The surface we want to cover belongs to a DUF1707 domain-containing protein from Streptosporangiaceae. It has two parts: loops that display tyrosines and a tryptophan, and strands where arginines and a lysine accompany a small hydrophobic patch.

Here is the target: MPLSEAERDQAVQRLQHAYAEGHLDSAEMEVRLEQALTARSPGTLATALAELPDERVELVSTGGRIRRSGAWRVPRSLRVIGEYGGANLDLSAADIRHSAIEIDFQLAYGSVLLILPKRASVDYDRVRLTWGTATHRPPRNPSPSTLHVQVSGELGYGRLKIRHR

And here is our starting minibinder, 77 residues long: SEEIERRKQEVRLIKFLVYRIFKRLREIFGEEKSELIDSMYLETNAILEEIYKELFGIGPEEDDFAEEILEEAAEEQ

Backbone model:
Amino acid sequence: MPLSEAERDQAVQRLQHAYAEGHLDSAEMEVRLEQALTARSPGTLATALAELPDERVELVSTGGRIRRSGAWRVPRSLRVIGEYGGANLDLSAADIRHSAIEIDFQLAYGSVLLILPKRASVDYDRVRLTWGTATHRPPRNPSPSTLHVQVSGELGYGRLKIRHR
Amino acid sequence: SEEIERRKQEVRLIKFLVYRIFKRLREIFGEEKSELIDSMYLETNAILEEIYKELFGIGPEEDDFAEEILEEAAEEQ
Repeated sequence: MPLSEAERDQAVQRLQHAYAEGHLDSAEMEVRLEQALTARSPGTLATALAELPDERVELVSTGGRIRRSGAWRVPRSLRVIGEYGGANLDLSAADIRHSAIEIDFQLAYGSVLLILPKRASVDYDRVRLTWGTATHRPPRNPSPSTLHVQVSGELGYGRLKIRHR
Repeated sequence: SEEIERRKQEVRLIKFLVYRIFKRLREIFGEEKSELIDSMYLETNAILEEIYKELFGIGPEEDDFAEEILEEAAEEQ
């Protein structure tokens, strides 16, 4: 099926938007843009749009508990911010399109439950605590990881619990 | 119920205010007094956690992690 110029224009606009949102660095944008501009079929055009990198996302707690579970989309970089409140983030069934992600917690007062897939590794050495604690219970049957999670941030008071499911 | 959750939120806001007071005290009195301030905060917060448990039948930490606790119990079956 031949490629229309409308389809090409739409693909270029998607790339420009992803670049403006920070999903692509300039080198990857250049490669994908060239693919889109030279594509001669819908299939090759789809290659230029394949698995666009996710934007940086902020979740803000304004006194309640942030909850995410099921097949939610997890970005490459996630920041959770709050003066008061906490977060339950269940990534075990999440839509994760990257082999490495970053989660930054900037929480004054609150607790965090972070549930990772069984085949995930985690590093939380960069988390700074004042009156809080951070613990990680590794998976019961460890296996080679397919996802690495870098956890960082500051917790004034509260517990960061990292589990696998 | 919605009323029970509102009362829980009120106690949590009191706990947060206490946290803010002690964090500010820690900043004012500096590193020299930080061990004393930390000890006083942890003791005060422990009393507030006991009050929360008396009012609601569950500690605030258990309440925060209730889903994880239930999942762990189910896995032991």

The binder's first two helices meet the aromatic loops, while its acidic third helix lies against the strands. Every verdict on binding comes from a predicted interface, so structures and outcomes alike are computed, not measured. Each round makes one substitution in the incumbent, the best design so far.

We begin in helix 2 with Glu49→Leu, and predicted affinity stays about level. The glutamate hydrogen-bonds to the target's Tyr157, which leucine only grazes. Meanwhile, binder Asn45 replaces Lys15 as the hydrogen-bond partner of target Tyr109. The lost bond to Tyr157 seems dispensable, and the start remains the incumbent.

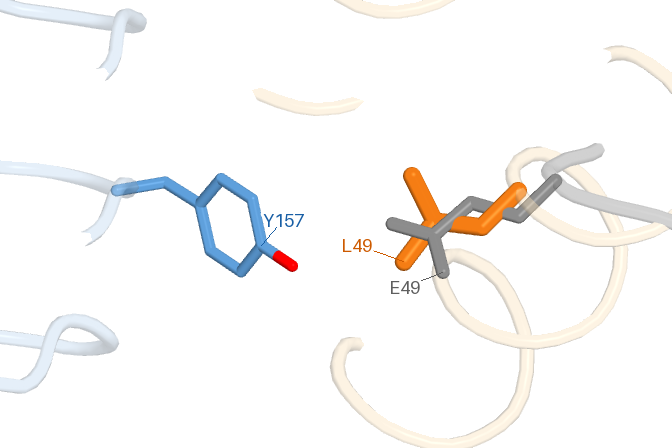
Glu49→Leu beside target Tyr157, with the old side chain gray, the new one orange and the target's residues blue. Each close-up shows one of several predicted models, with close polar atoms joined by dashes; the text follows the consensus of the predictions, so the two can differ.

Next comes Phe65→Val in helix 3, which ranks about the same. The ring rests against target Ser111, Val112, Leu113 and Lys161, whereas the smaller valine reaches only Leu113. New hydrogen bonds from the backbone of binder Asp64 to target Arg67 and Asn88 may compensate.

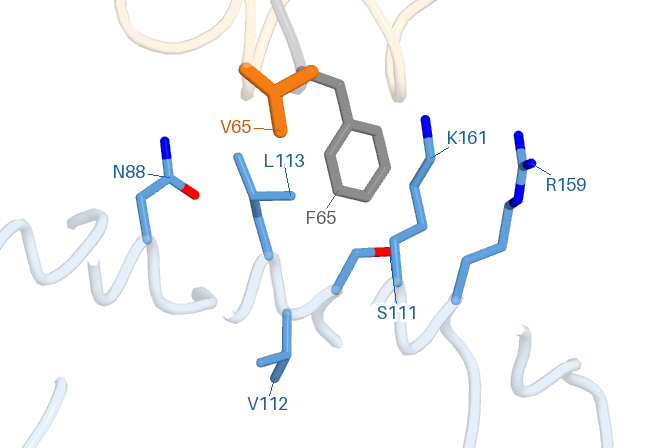
Phe65→Val with target Ser111, Val112, Leu113 and Lys161.

Near the end of that helix, Glu75→Phe makes no real difference in silico. The glutamate only brushes target Arg140, and phenylalanine finds no lasting partner. A large hydrophobic group presumably offers little without a surface to bury against.

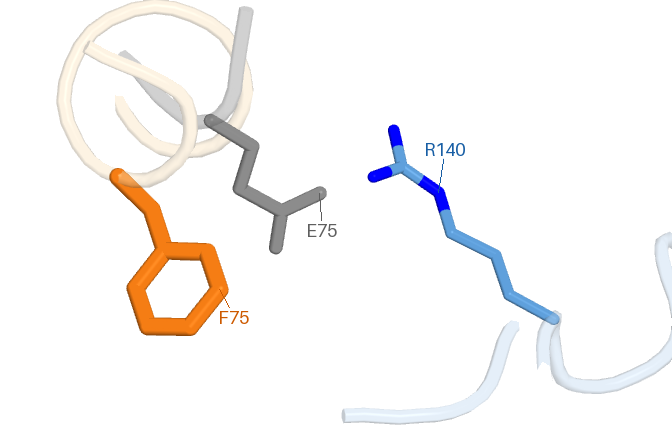
Glu75→Phe with target Arg140.

With Phe65→Tyr, the design is about as likely to bind, by the model. Tyrosine keeps most of the ring's contacts, giving up target Ser111 and adding a hydrogen bond to the backbone of target Val112. That bond may merely repay the cost of taking a hydroxyl out of water.

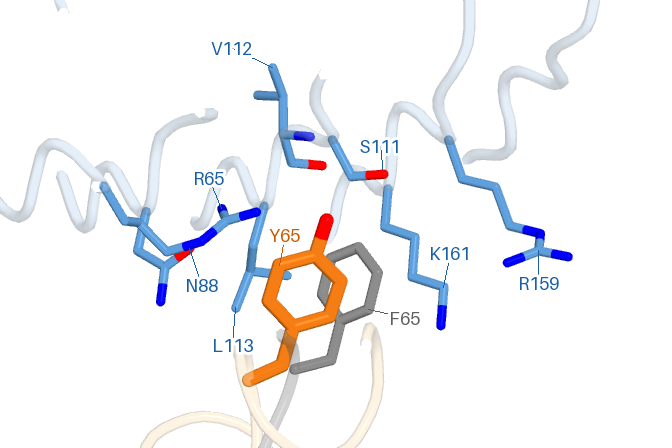
Phe65→Tyr among target Ser111, Val112, Leu113 and Lys161.

Round five, Glu49→Ile, leaves the ranking essentially unchanged. Like leucine, isoleucine cannot hydrogen-bond to target Tyr157 and hardly reaches it, again suggesting that this design does not depend on that bond.

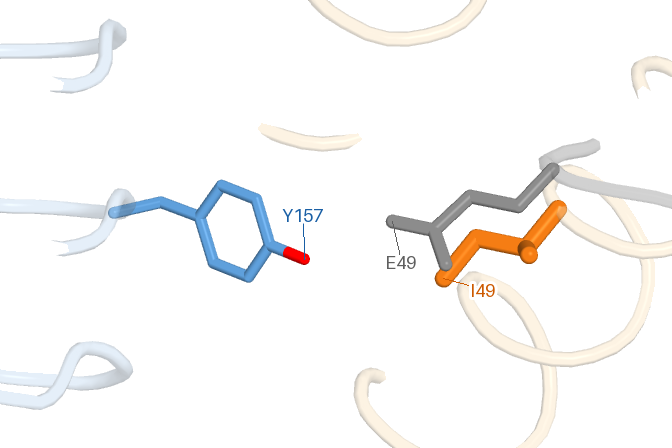
Glu49→Ile beside target Tyr157.

Asp38→Gly, in helix 2, is expected to bind about as well as the incumbent. Aspartate lies against target Trp131 and hydrogen-bonds to it, while glycine leaves only a glancing contact. Binder Tyr19 also loses its bond to the backbone of target Ala108. Apparently the design can spare both bonds.

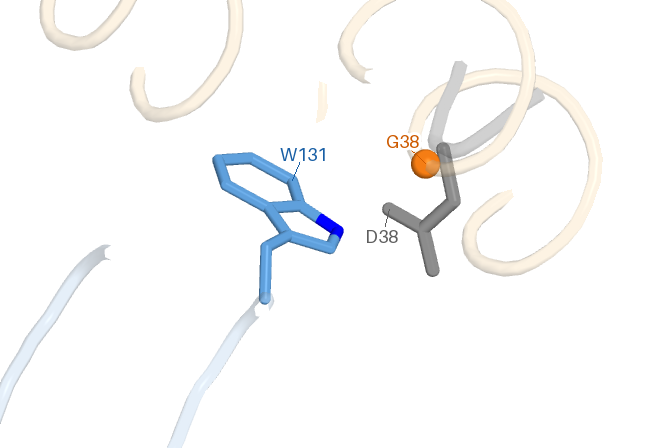
Asp38→Gly next to target Trp131.

Moving to helix 1, Phe16→Ser has little effect on predicted affinity. Phenylalanine touches target Glu83, Tyr84 and Tyr109, and serine retains only Tyr84. Salt bridges form from binder Lys23 to target Glu154 and from binder Glu68 to target Lys161, perhaps offsetting the lost packing. Our incumbent is still the start.

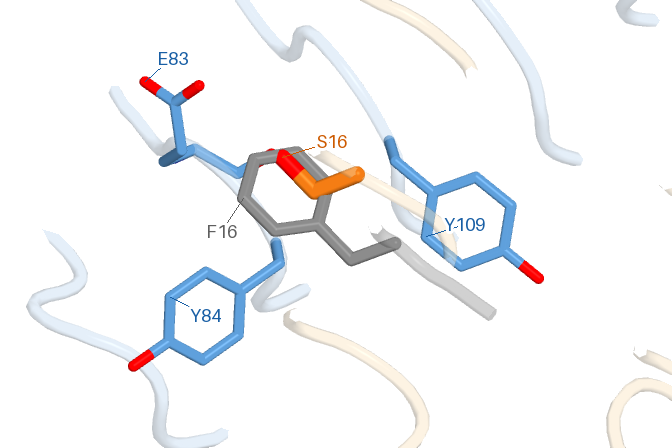
Phe16→Ser with target Glu83, Tyr84 and Tyr109.

In the same helix, Leu13→Lys ranks far better and becomes the incumbent. Both side chains lean on target Tyr84. Elsewhere, binder Asn45 and Glu67 gain hydrogen bonds to target Tyr109 and Asn88, respectively, and binder Asp64 meets target Ser111. Lysine may suit a partly exposed tyrosine, laying its carbon chain along the ring while its charge stays solvated, but the local contacts do not explain so large a gain.

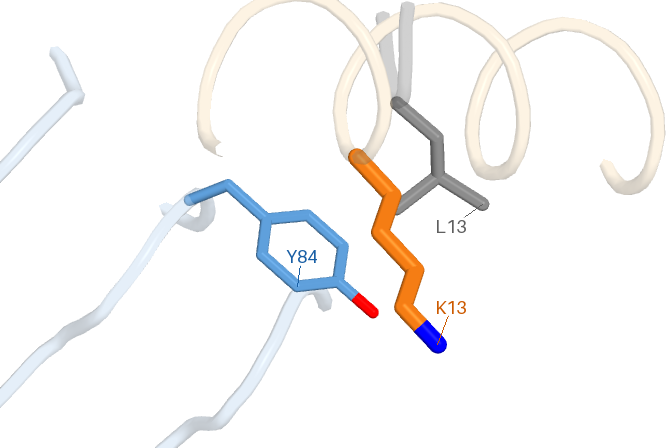
Leu13→Lys against target Tyr84.

With Lys13 in place, Arg20→Glu performs on a par with the incumbent in silico. Neither side chain at this helix 1 position holds a steady contact with the target, which probably explains why reversing the charge is tolerated. Arginine stays.

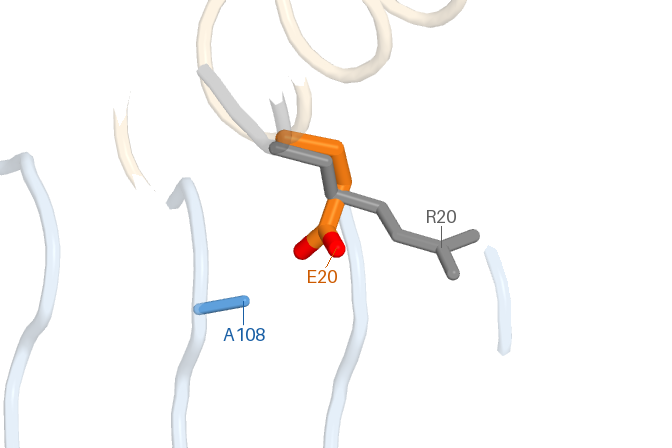
Arg20→Glu with target Ala108.

Round ten is Lys15→Ile, also in helix 1, and predicted affinity is higher. Isoleucine preserves the packing against target Tyr109 but gives up lysine's hydrogen bond. Binder Glu49 now bonds to that tyrosine instead, and binder Leu42 reaches target Tyr157, although binder Phe16 and Tyr19 lose some packing. The gain may reflect a division of labor, with a hydrophobic side chain for the ring and a carboxylate for the hydroxyl. We carry Ile15 forward.

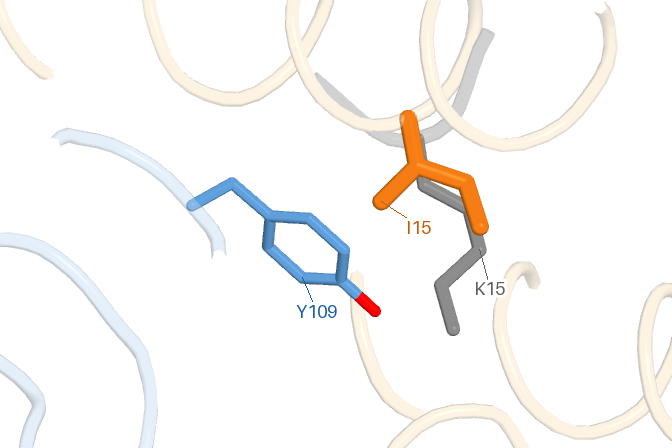
Lys15→Ile against target Tyr109.

Back in helix 2, Asp38→Leu is expected to be a far weaker binder, so it is dropped. Leucine still touches target Trp131, without the hydrogen bond, but binder Lys23 and Leu42 lose contact with that tryptophan as binder Phe22 gains it. Glycine also lacks the bond and is tolerated, albeit in the starting design, so the likelier culprit is leucine's bulk rearranging the side chains around the ring.

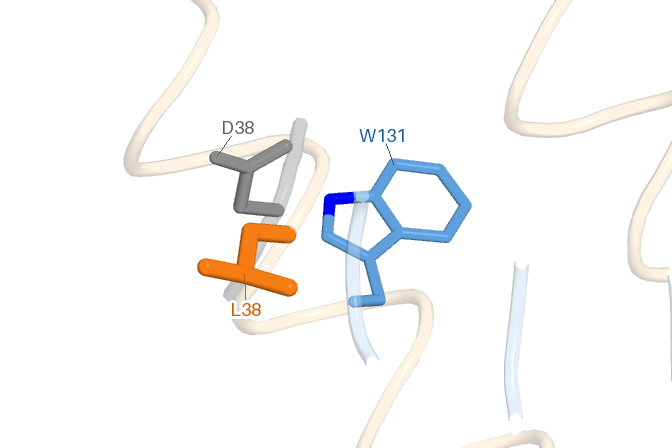
Asp38→Leu next to target Trp131.

In helix 3, Glu72→Gln neither raises nor lowers the ranking appreciably. Removing the charge costs salt bridges to target Arg137 and Arg163, leaving a faint contact with Arg137. Such bridges may be worth little when water competes for them. The incumbent stands.

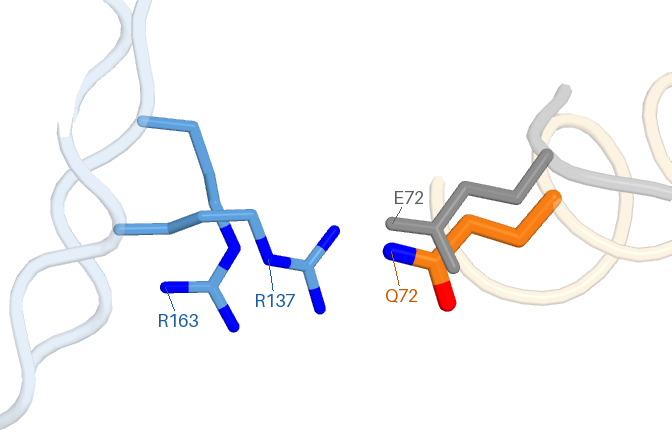
Glu72→Gln with target Arg137 and Arg163.

Now take Glu49→Met, which underperforms in silico and is not kept. Methionine stays against target Tyr157 but loses the hydrogen bond to target Tyr109, even though binder Asn45 picks one up. Why does this differ from leucine and isoleucine at the same position? Those variants still have Lys15. With Ile15, the binder's Glu49 has a new partner in Tyr109 and plausibly matters more.

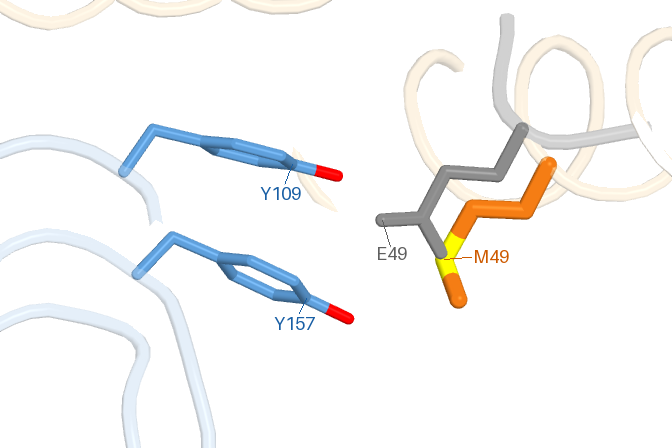
Glu49→Met with target Tyr109 and Tyr157.

Glu68→Asp shortens a helix 3 side chain by one carbon, and the design is more likely to bind, by the model. Aspartate keeps the contact with target Leu113 and the salt bridges to target Lys161 and Arg163. Further along, binder Glu72 gains a bridge to Lys161, and binder Glu75 to target Arg163 and Arg165. The shorter acid may let the helix settle better against the basic strands. This is our new incumbent.

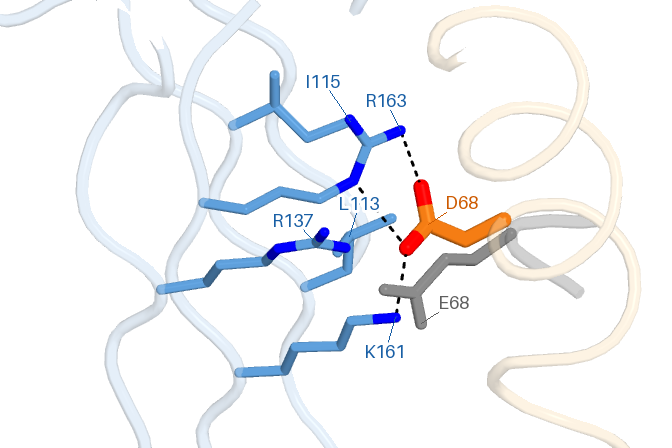
Glu68→Asp among target Leu113, Lys161 and Arg163.

Next door, Glu67→Ile lowers predicted affinity, so glutamate stays. In the incumbent it only skims the target's Arg67, and isoleucine makes no stable contact. The effect looks indirect: binder Glu72 trades target Lys161 for Arg163, while binder Glu75 loses its bridge to Arg163.

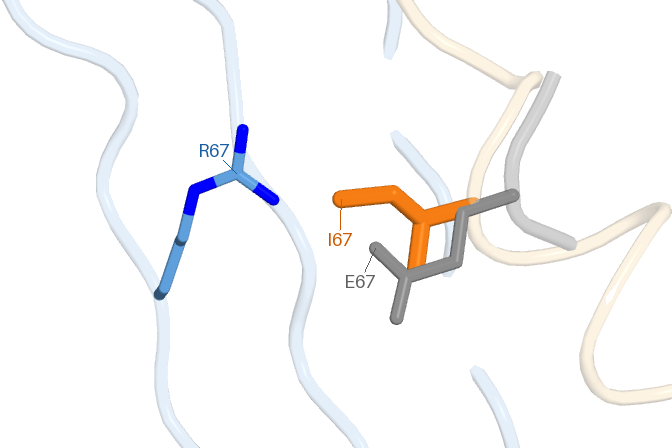
Glu67→Ile with the target's Arg67.

The best design overall therefore carries Leu13→Lys, Lys15→Ile and Glu68→Asp. It ranks far better than the start, and its interface is predicted with confidence.

Its sequence is: SEEIERRKQEVRKIIFLVYRIFKRLREIFGEEKSELIDSMYLETNAILEEIYKELFGIGPEEDDFAEDILEEAAEEQ

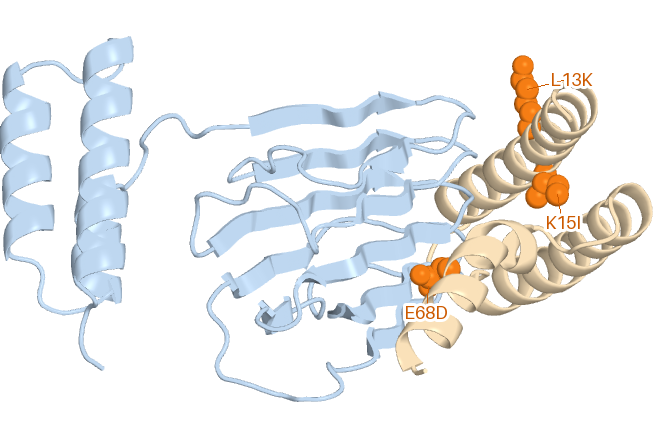
The final complex, with the target pale blue, the binder pale orange and the side chains that differ from the start as orange spheres.

So what does this target want from a binder? At the loops, the predictions favor lysine over leucine at position 13, against target Tyr84. For target Tyr109, they favor hydrophobic Ile15 paired with hydrogen-bonding Glu49. The binder's Tyr19, Lys23, Arg26, Tyr41 and Leu42 surround target Trp131, with a small side chain preferred at position 38.

Along the strands, the predictions favor an acidic helix, with a short aspartate at position 68 facing target Lys161 and Arg163. Position 65 covers target Leu113 and accepts phenylalanine, tyrosine or valine. The substitutions tried at binder positions 16, 20, 72 and 75 matter little. What the predictions advise against is leucine's bulk at 38, losing the acid at 49 once Ile15 is present, and a hydrophobic replacement for Glu67, even though that residue scarcely meets the target.